Scientist: What surface does this antibody Fv cover? Its target is a DUF4248 domain-containing protein from Bacteroidaceae.

Target: MINGQKEQAEQEFRLRTYKKNELAMMYFPDVSKAAASRNFRRWIRNCPPMMKELDAMGYDKNRQYLLKAEVAVIVKHLGEPF

Starting design: VH: QVQLVQSGAEVKKPGSSVKVSCKASGGDSDINNLSWVRQAPGQGLEWMGWINGYNIPTNYAQKFQGRVIITADESSNTAYMELNSLKSEDTAVYYCAKKVHYAGDDDDSNVVKFKVIWGQGTMVTVSS VL: DIVLTQTPLSLPVSLGDQASISCRSSQSLVGSNLESRFHWYLQKPGQSPKLLIYKVSNRDSGVPDRFSGSGSGTDFTLKISRVEAEDLGVYFCSQEDHSGRITFGAGTKLELK

Folding the sequences together gives this model.
């Protein structure tokens, strides 16, 4: 069974620190990690109000993870990943 | 508080097109997490598609693929739904609806909550 | 696509009755947050729909505690412990799948006998 699914307890999306690739894969679960990361970066870049808020809190495009406060801003603009 | 105000009722002939607007104002009024849903007279709710952000690709219900175009204008915080090649079966009230996400308070600060805000609806009548 | 089947389609009641509305999903919603994408809406006569219960069991703000949602897997239930006149209208269950597509049940009309 390719990509076999196993029954698991209900999981709710939580606001916390995420690696950027981790959060990208949550928003784009059906593509490769590289494609998910490119798509996620494009989504952020194409939303000027979100970028303005992230920049105001010290968002660093080169950092490999997102702080809880940055994730809250992303979810505010993009909705929950799942 | 975010409010969604839709354009007024329209009467259209078969084969024509309609473009319904949905303006977000107040609170967190960016166009994101916004769906279009229609309801034919006496019938249930039918999801048509959604848009998230101003340049992000939209997602359409299979039934409407090729006939519906959903767009948004950042300068006016307005979403649009255009339905082409109208038929009498397209007579319905058309709603926009937006999910607004926020963090929980105090002990629930790690939990994402949301509200759903609906526009007032736009009646589109397709008749000869 | 996920199909939601509501029963009953019409539910005549007297004020003060207990009411129960069922929604069955064509696929199990257990696992990767599909239950977190299951909601109930109420559409009162002449109004837009309004969110009532989100993520199976959570009341939206301002919703009285006589409303409760429950269920898991394929079977979900909305209960009203004591029906009041303002509760009359059409109740819809909804599900959003992992691609963001939304499905609604056909609706259950709660109406006076």
């Amino acid at each position: 069974m390719i990509n076999g699914q196993k029954e698991q307890a209900e999981q709710e999306f939580r606001l916390r620190t995420y690696k950027k690739n981790e959060l990208a894969m949550m928003y784009f679960p059906d593509v490769s990690k590289a494609a998910a990361s490119r798509n996620f970066r494009r989504w952020i870049r194409n939303c000027p109000p979100m970028m303005k808020e992230l920049d105001a809190m010290g968002y660093d495009k080169n950092r490999q993870y997102l702080l809880k406060a940055e994730v809250a801003v992303i979810v505010k603009h993009l909705g929950e990943p799942f | 508080q975010v409010q969604l105000v839709q354009s007024g009722a329209e009467v259209k002939k078969p084969g024509s097109s309609v473009k319904v607007s949905c303006k977000a104002s107040g609170g967190d009024s960016d166009i994101n997490n916004l769906s279009w849903v229609r309801q034919a007279p006496g019938q249930g709710l039918e999801w048509m598609g959604w848009i998230n952000g101003y340049n992000i690709p939209t997602n359409y219900a299979q039934k409407f693929q090729g006939r519906v175009i959903i767009t948004a204008d950042e300068s006016s915080n307005t979403a649009y739904m255009e339905l082409n090649s109208l038929k009498s079966e397209d007579t319905a009230v058309y709603y926009c609806a937006k999910k607004v996400h926020y963090a929980g308070d105090d002990d629930d600060s790690n939990v994402v909550k949301f509200k759903v805000i609906w526009g007032q609806g736009t009646m589109v009548t397709v008749s000869s | 696509d996920i199909v939601l089947t509501q029963t009953p389609l019409s539910l005549p009641v007297s004020l003060g009755d207990q009411a129960s509305i069922s929604c069955r999903s064509s696929q199990s919603l257990v696992g990767s947050n599909l239950e977190s994408r299951f909601h109930w809406y109420l559409q009162k006569p002449g109004q837009s729909p309004k969110l009532l219960i989100y993520k199976v069991s959570n009341r939206d703000s301002g919703v009285p505690d006589r409303f409760s949602g429950s269920g898991s897997g394929t079977d979900f239930t909305l209960k009203i412990s004591r029906v009041e006149a303002e509760d009359l209208g059409v109740y819809f269950c909804s599900q959003e799948d992992h691609s963001g597509r939304i499905t609604f049940g056909a609706g259950t009309k709660l109406e006076l006998k």

Colleague: It covers helical surface around Trp43 and Val75, plus loops near both ends of the target, including Leu15 and Phe82. All structures and outcomes here are computed predictions, plausible but never measured. Numbering runs sequentially along each chain; binder residues carry VH or VL, and the rest are the target's.

Scientist: What does the swap VL N33M do?

Colleague: VL Asn33, in CDR-L1, rests against Gln11 and Phe82. The swap is predicted to be harmless but no help, so it is dropped. Methionine keeps only the Gln11 contact.

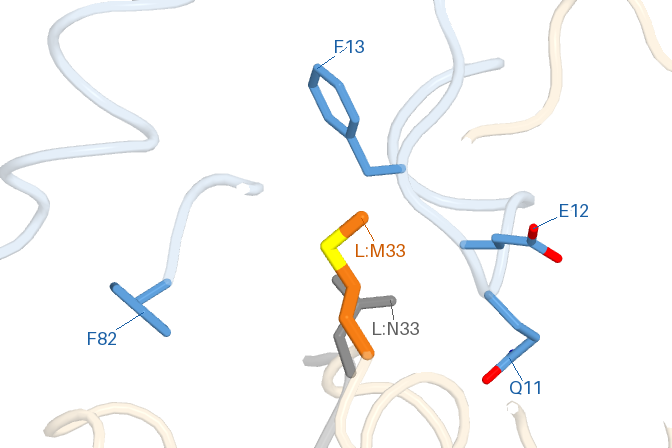
VL N33M near Gln11 and Phe82, with the old side chain gray, the new one orange and target residues blue. The close-ups each come from a single predicted structure, whose polar contacts are dashed; a bond that most other predictions lack is treated as absent in the text.

Scientist: And VH A103L?

Colleague: This CDR-H3 alanine grazes Leu15. Leucine ranks worse. The complex has no reliable predicted arrangement, so crowding is only a guess.

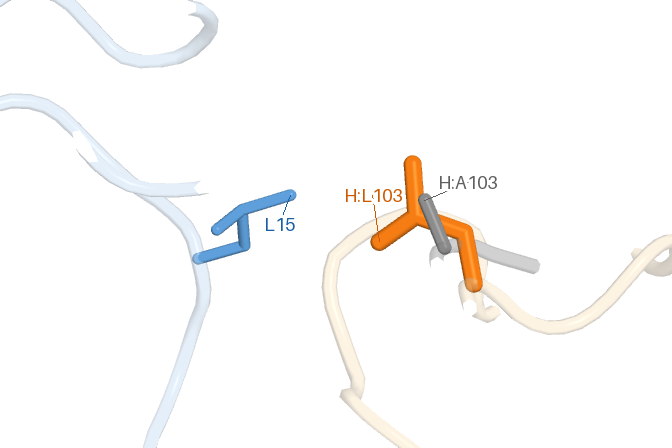
VH A103L beside the target's Leu15.

Scientist: What about VH I56G + VH P57V?

Colleague: In CDR-H2, the isoleucine lies against Trp43, while the proline has no consistent partner. The pair is a predicted loss. Its placement is uncertain; removing a hydrophobic contact, loosening the backbone, or both could be responsible.

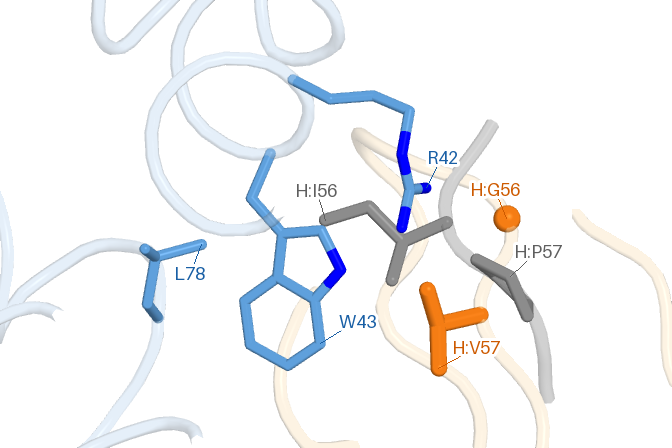
VH I56G + VH P57V overlaid on the earlier pose, near Arg42, Trp43 and Leu78.

Scientist: How does VH D28R fare?

Colleague: This CDR-H1 aspartate touches Lys76. Arginine is inferior by the score. No dependable pose emerges, though a positive charge beside lysine could cause repulsion.

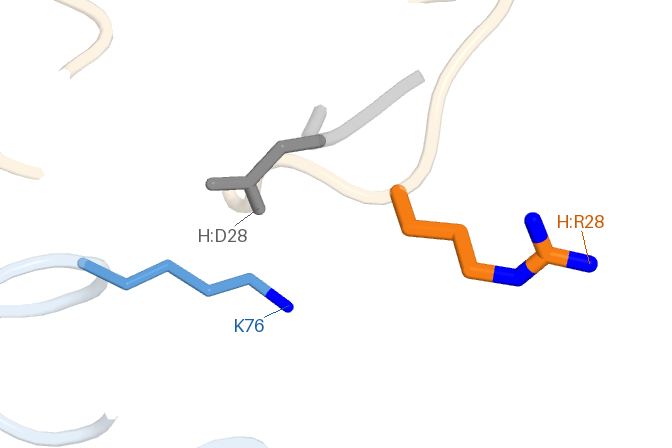
VH D28R beside the target's Lys76.

Scientist: What happens with VH N110G?

Colleague: VH Asn110, in CDR-H3, hydrogen-bonds to Lys68 and pairs backbone to backbone with Leu15. The swap is a large predicted gain, replacing the start as the best design so far.

The Leu15 bond survives while the binder shifts. VH Ser109 trades its Lys68 bond for one from its backbone to Arg14, VH Asn33 bonds to the Lys76 backbone, and VH Tyr54 meets Pro48. The asparagine's Lys68 bond disappears, and VL Asn33 leaves Phe82. Glycine's small size and backbone freedom probably allow a better overall fit.

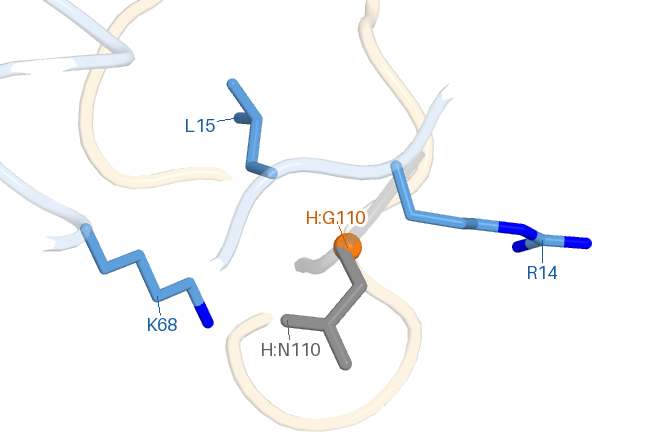
VH N110G with Arg14, Leu15 and Lys68.

Scientist: From there, what about VL R37Q + VL G100A?

Colleague: The CDR-L1 arginine bonds to the Pro81 backbone and leans on Phe82, which the CDR-L3 glycine brushes. The pair ranks about level and is not kept. Glutamine retains only the Phe82 contact, and alanine has no steady partner. Elsewhere, VH His101 meets Lys76 and VH Asp105 forms a salt bridge with Lys68, perhaps compensating.

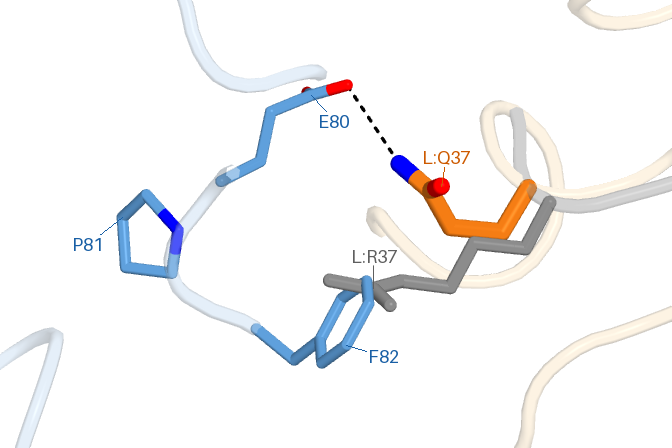
VL R37Q with Glu80, Pro81 and Phe82.

Scientist: And VH S109T + VL S36R?

Colleague: VH Ser109, in CDR-H3, bonds through its backbone to Arg14; VL Ser36, in CDR-L1, just reaches Glu12. This step ranks far worse. Threonine keeps the bond, while arginine only skims Gln11, Glu12, Phe13 and Phe82. VH Tyr54 loses Cys47, but other contacts form, so the size of the loss is unexplained.

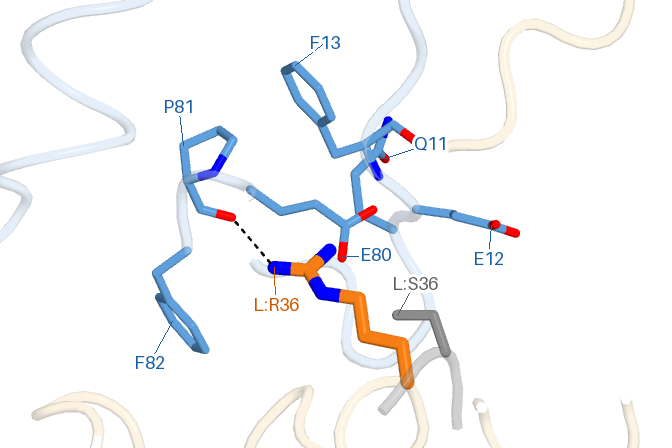
VL S36R near Gln11, Glu12, Phe13 and Phe82.

Scientist: What does VH V112Y do?

Colleague: This CDR-H3 valine nestles among Phe13, Leu15, Val75 and Glu80. Tyrosine is predicted to be very harmful. The binder cannot be placed with confidence; the ring is probably too large for that mostly hydrophobic niche.

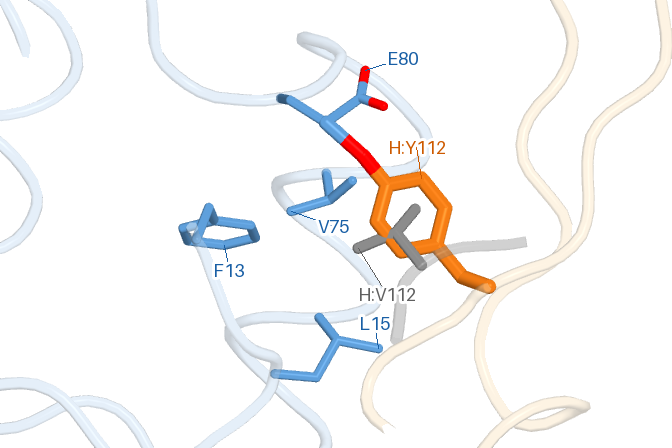
VH V112Y among Phe13, Leu15, Val75 and Glu80.

Scientist: How about VL N33R + VL G100R?

Colleague: VL Asn33 now only grazes Gln11, Glu12 and Phe13, as VL Gly100 does Phe82. The pair is superior by the score and becomes the best design so far. Both arginines lie against Phe82, and VL Arg37 adds a bond to the Glu80 backbone, though VL His98 loses one to the Phe82 backbone. Long, positive side chains plausibly suit an aromatic ring in acidic surroundings, but neither swap can be credited alone.

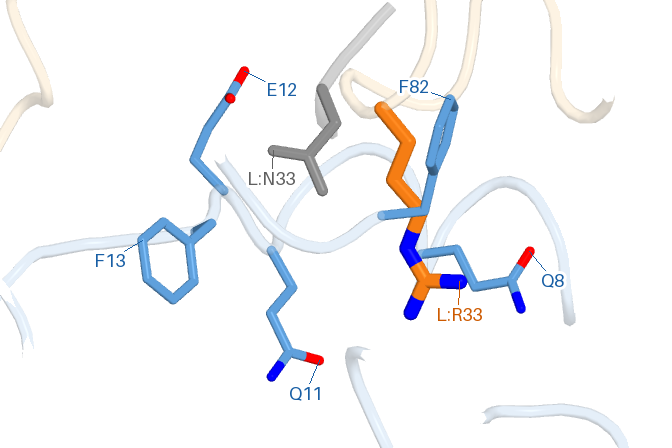
VL N33R near Gln11, Glu12, Phe13 and Phe82.

Scientist: What comes of VH N33R + VL H98S?

Colleague: VH Asn33, in CDR-H1, bonds to the backbones of Lys76 and Gly79; VL His98, in CDR-L3, touches Phe82. The result is a large predicted loss. Arginine bonds to the Lys76 and His77 backbones and contacts Leu78 and Gly79, while serine still touches Phe82. However, VH Asp30 leaves Pro49, VH Pro57 leaves Trp43 and VL Arg100 leaves Phe82, suggesting that local gains disturb the wider fit.

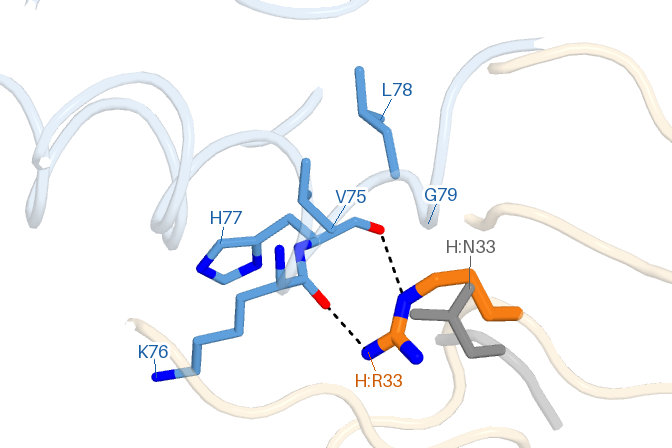
VH N33R beside the target stretch from Val75 to Gly79.

Scientist: And VH N33R alone?

Colleague: It replaces the same asparagine, bonded to Lys76 and Gly79, and ranks worse than the best design so far. Arginine rests on Leu78 and Gly79 without those bonds, and VH Asp30 again leaves Pro49. A compact amide seems better suited to this backbone. The loss is milder than the pair's, so VL H98S may have added harm there.

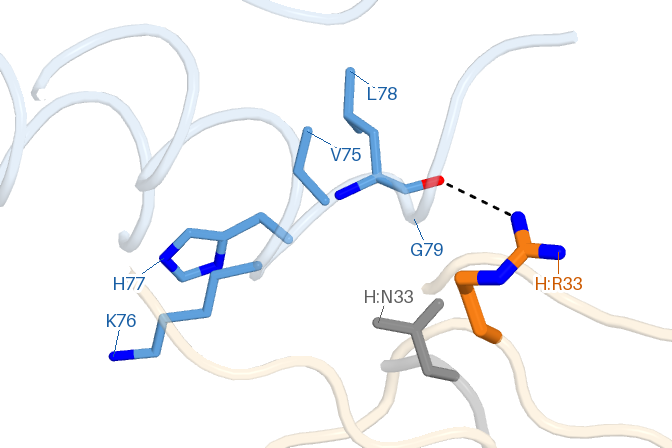
VH N33R alone, with Lys76, Leu78 and Gly79.

Scientist: What about VL R37G?

Colleague: That arginine bonds to the Glu80 and Pro81 backbones and touches Phe82. The ranking hardly moves, and arginine stays. Glycine makes no lasting contact, but VL Arg100 gains a bond to the Leu78 backbone, possibly offsetting the loss.

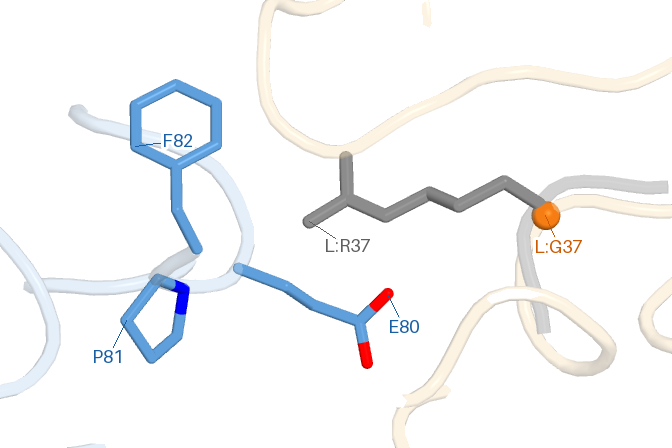
VL R37G with Glu80, Pro81 and Phe82.

Scientist: How does VH N52L fare?

Colleague: This CDR-H2 asparagine bonds to the His77 backbone. Leucine is predicted to be helpful and is carried forward. It settles against Trp43 and Leu78, probably a better match for that hydrophobic patch. VH Asn33 moves its backbone partner from Lys76 to His77, VH Asn55 bonds to the Asn46 backbone, and VL His98 meets Pro29, although VH Tyr54 loses Cys47 and Pro48.

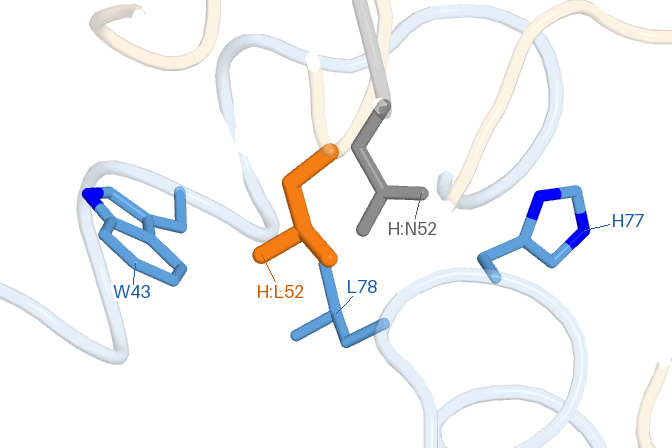
VH N52L with Trp43, His77 and Leu78.

Scientist: What happens with VH N32Y?

Colleague: VH Asn32, in CDR-H1, sits against His77. Tyrosine is far inferior by the score. It finds no stable partner, VH Asp30 and VH Tyr54 both leave Pro49, and VH Asn55 loses its bond to the Asn46 backbone. The bulky ring may displace the surrounding loops.

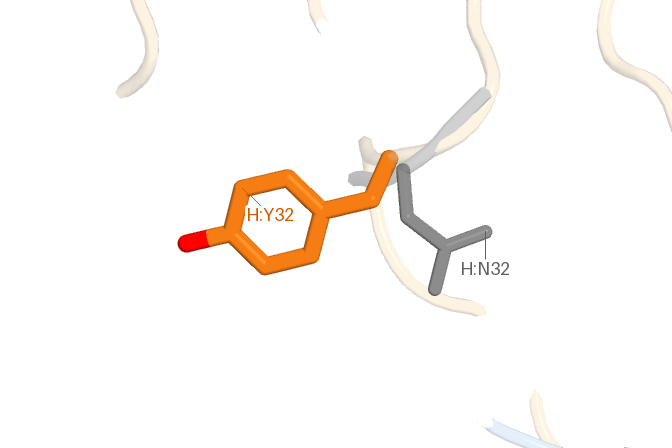
VH N32Y, with the old binder overlaid on the new pose and no target residue near enough to draw.

Scientist: And VH N55D + VH S109T?

Colleague: VH Asn55, in CDR-H2, touches Asn46 and bonds to its backbone; VH Ser109 bonds to Arg14. Together the swaps rank far worse. Threonine keeps its bond. Aspartate bonds to Asn46 but no longer to its backbone, and VH Asn33 loses its His77 bond. Aspartate cannot donate a hydrogen bond to a backbone carbonyl, which may matter. Yet both steps containing VH S109T are large predicted losses, so the blame is unresolved.

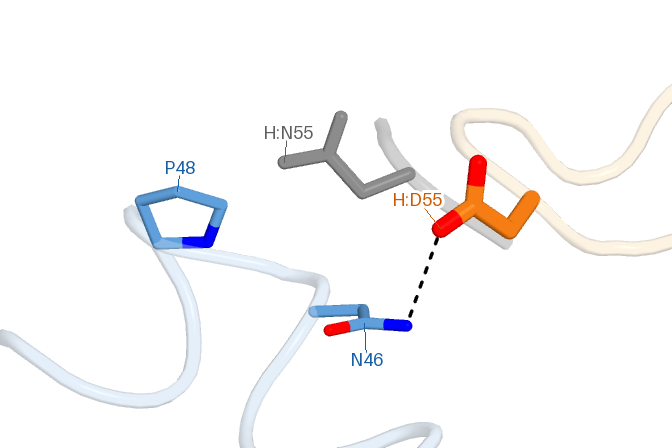
VH N55D near Asn46 and Pro48.

Scientist: Which design is best overall?

Colleague: The one carrying VH N52L + VH N110G + VL N33R + VL G100R. It ranks far better than the start, and its interface is predicted with confidence.

Final design: VH: QVQLVQSGAEVKKPGSSVKVSCKASGGDSDINNLSWVRQAPGQGLEWMGWILGYNIPTNYAQKFQGRVIITADESSNTAYMELNSLKSEDTAVYYCAKKVHYAGDDDDSGVVKFKVIWGQGTMVTVSS VL: DIVLTQTPLSLPVSLGDQASISCRSSQSLVGSRLESRFHWYLQKPGQSPKLLIYKVSNRDSGVPDRFSGSGSGTDFTLKISRVEAEDLGVYFCSQEDHSRRITFGAGTKLELK

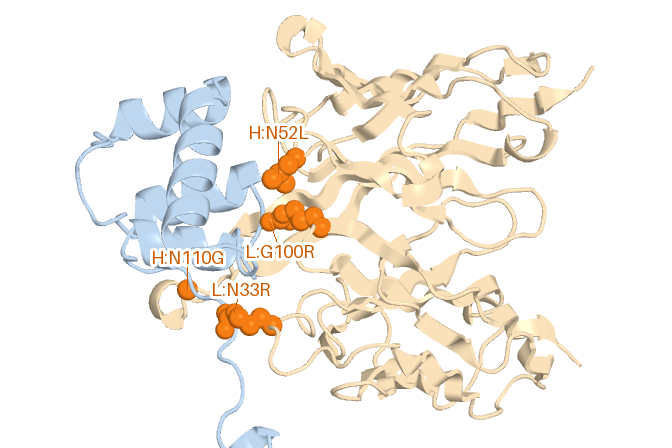
The whole final complex, with the target pale blue, the binder pale orange and the changed side chains as orange spheres.

Scientist: So what does this target want from a binder?

Colleague: In CDR-H3, the predictions favor glycine at VH 110, backbone hydrogen bonds along Arg14 and Leu15, and a compact hydrophobic residue like VH Val112 between Phe13, Leu15 and Val75. Over Trp43 they favor the nonpolar VH Leu52, VH Ile56 and VH Pro57. Small amides suit VH 32, VH 33 and probably VH 55, beside His77 and Asn46, while VH Asp28 complements Lys76. Around Phe82, arginines at VL 33 and VL 100 are favored as a pair, whereas VL Arg37 appears replaceable despite its contacts.

They argue against extra bulk at VH 32, VH 103 and VH 112, and against arginine at VH 28 or VH 33. The swaps in the losing pairs, especially VH S109T, also deserve caution. A new local contact seems worthwhile only when the rest of the interface still fits.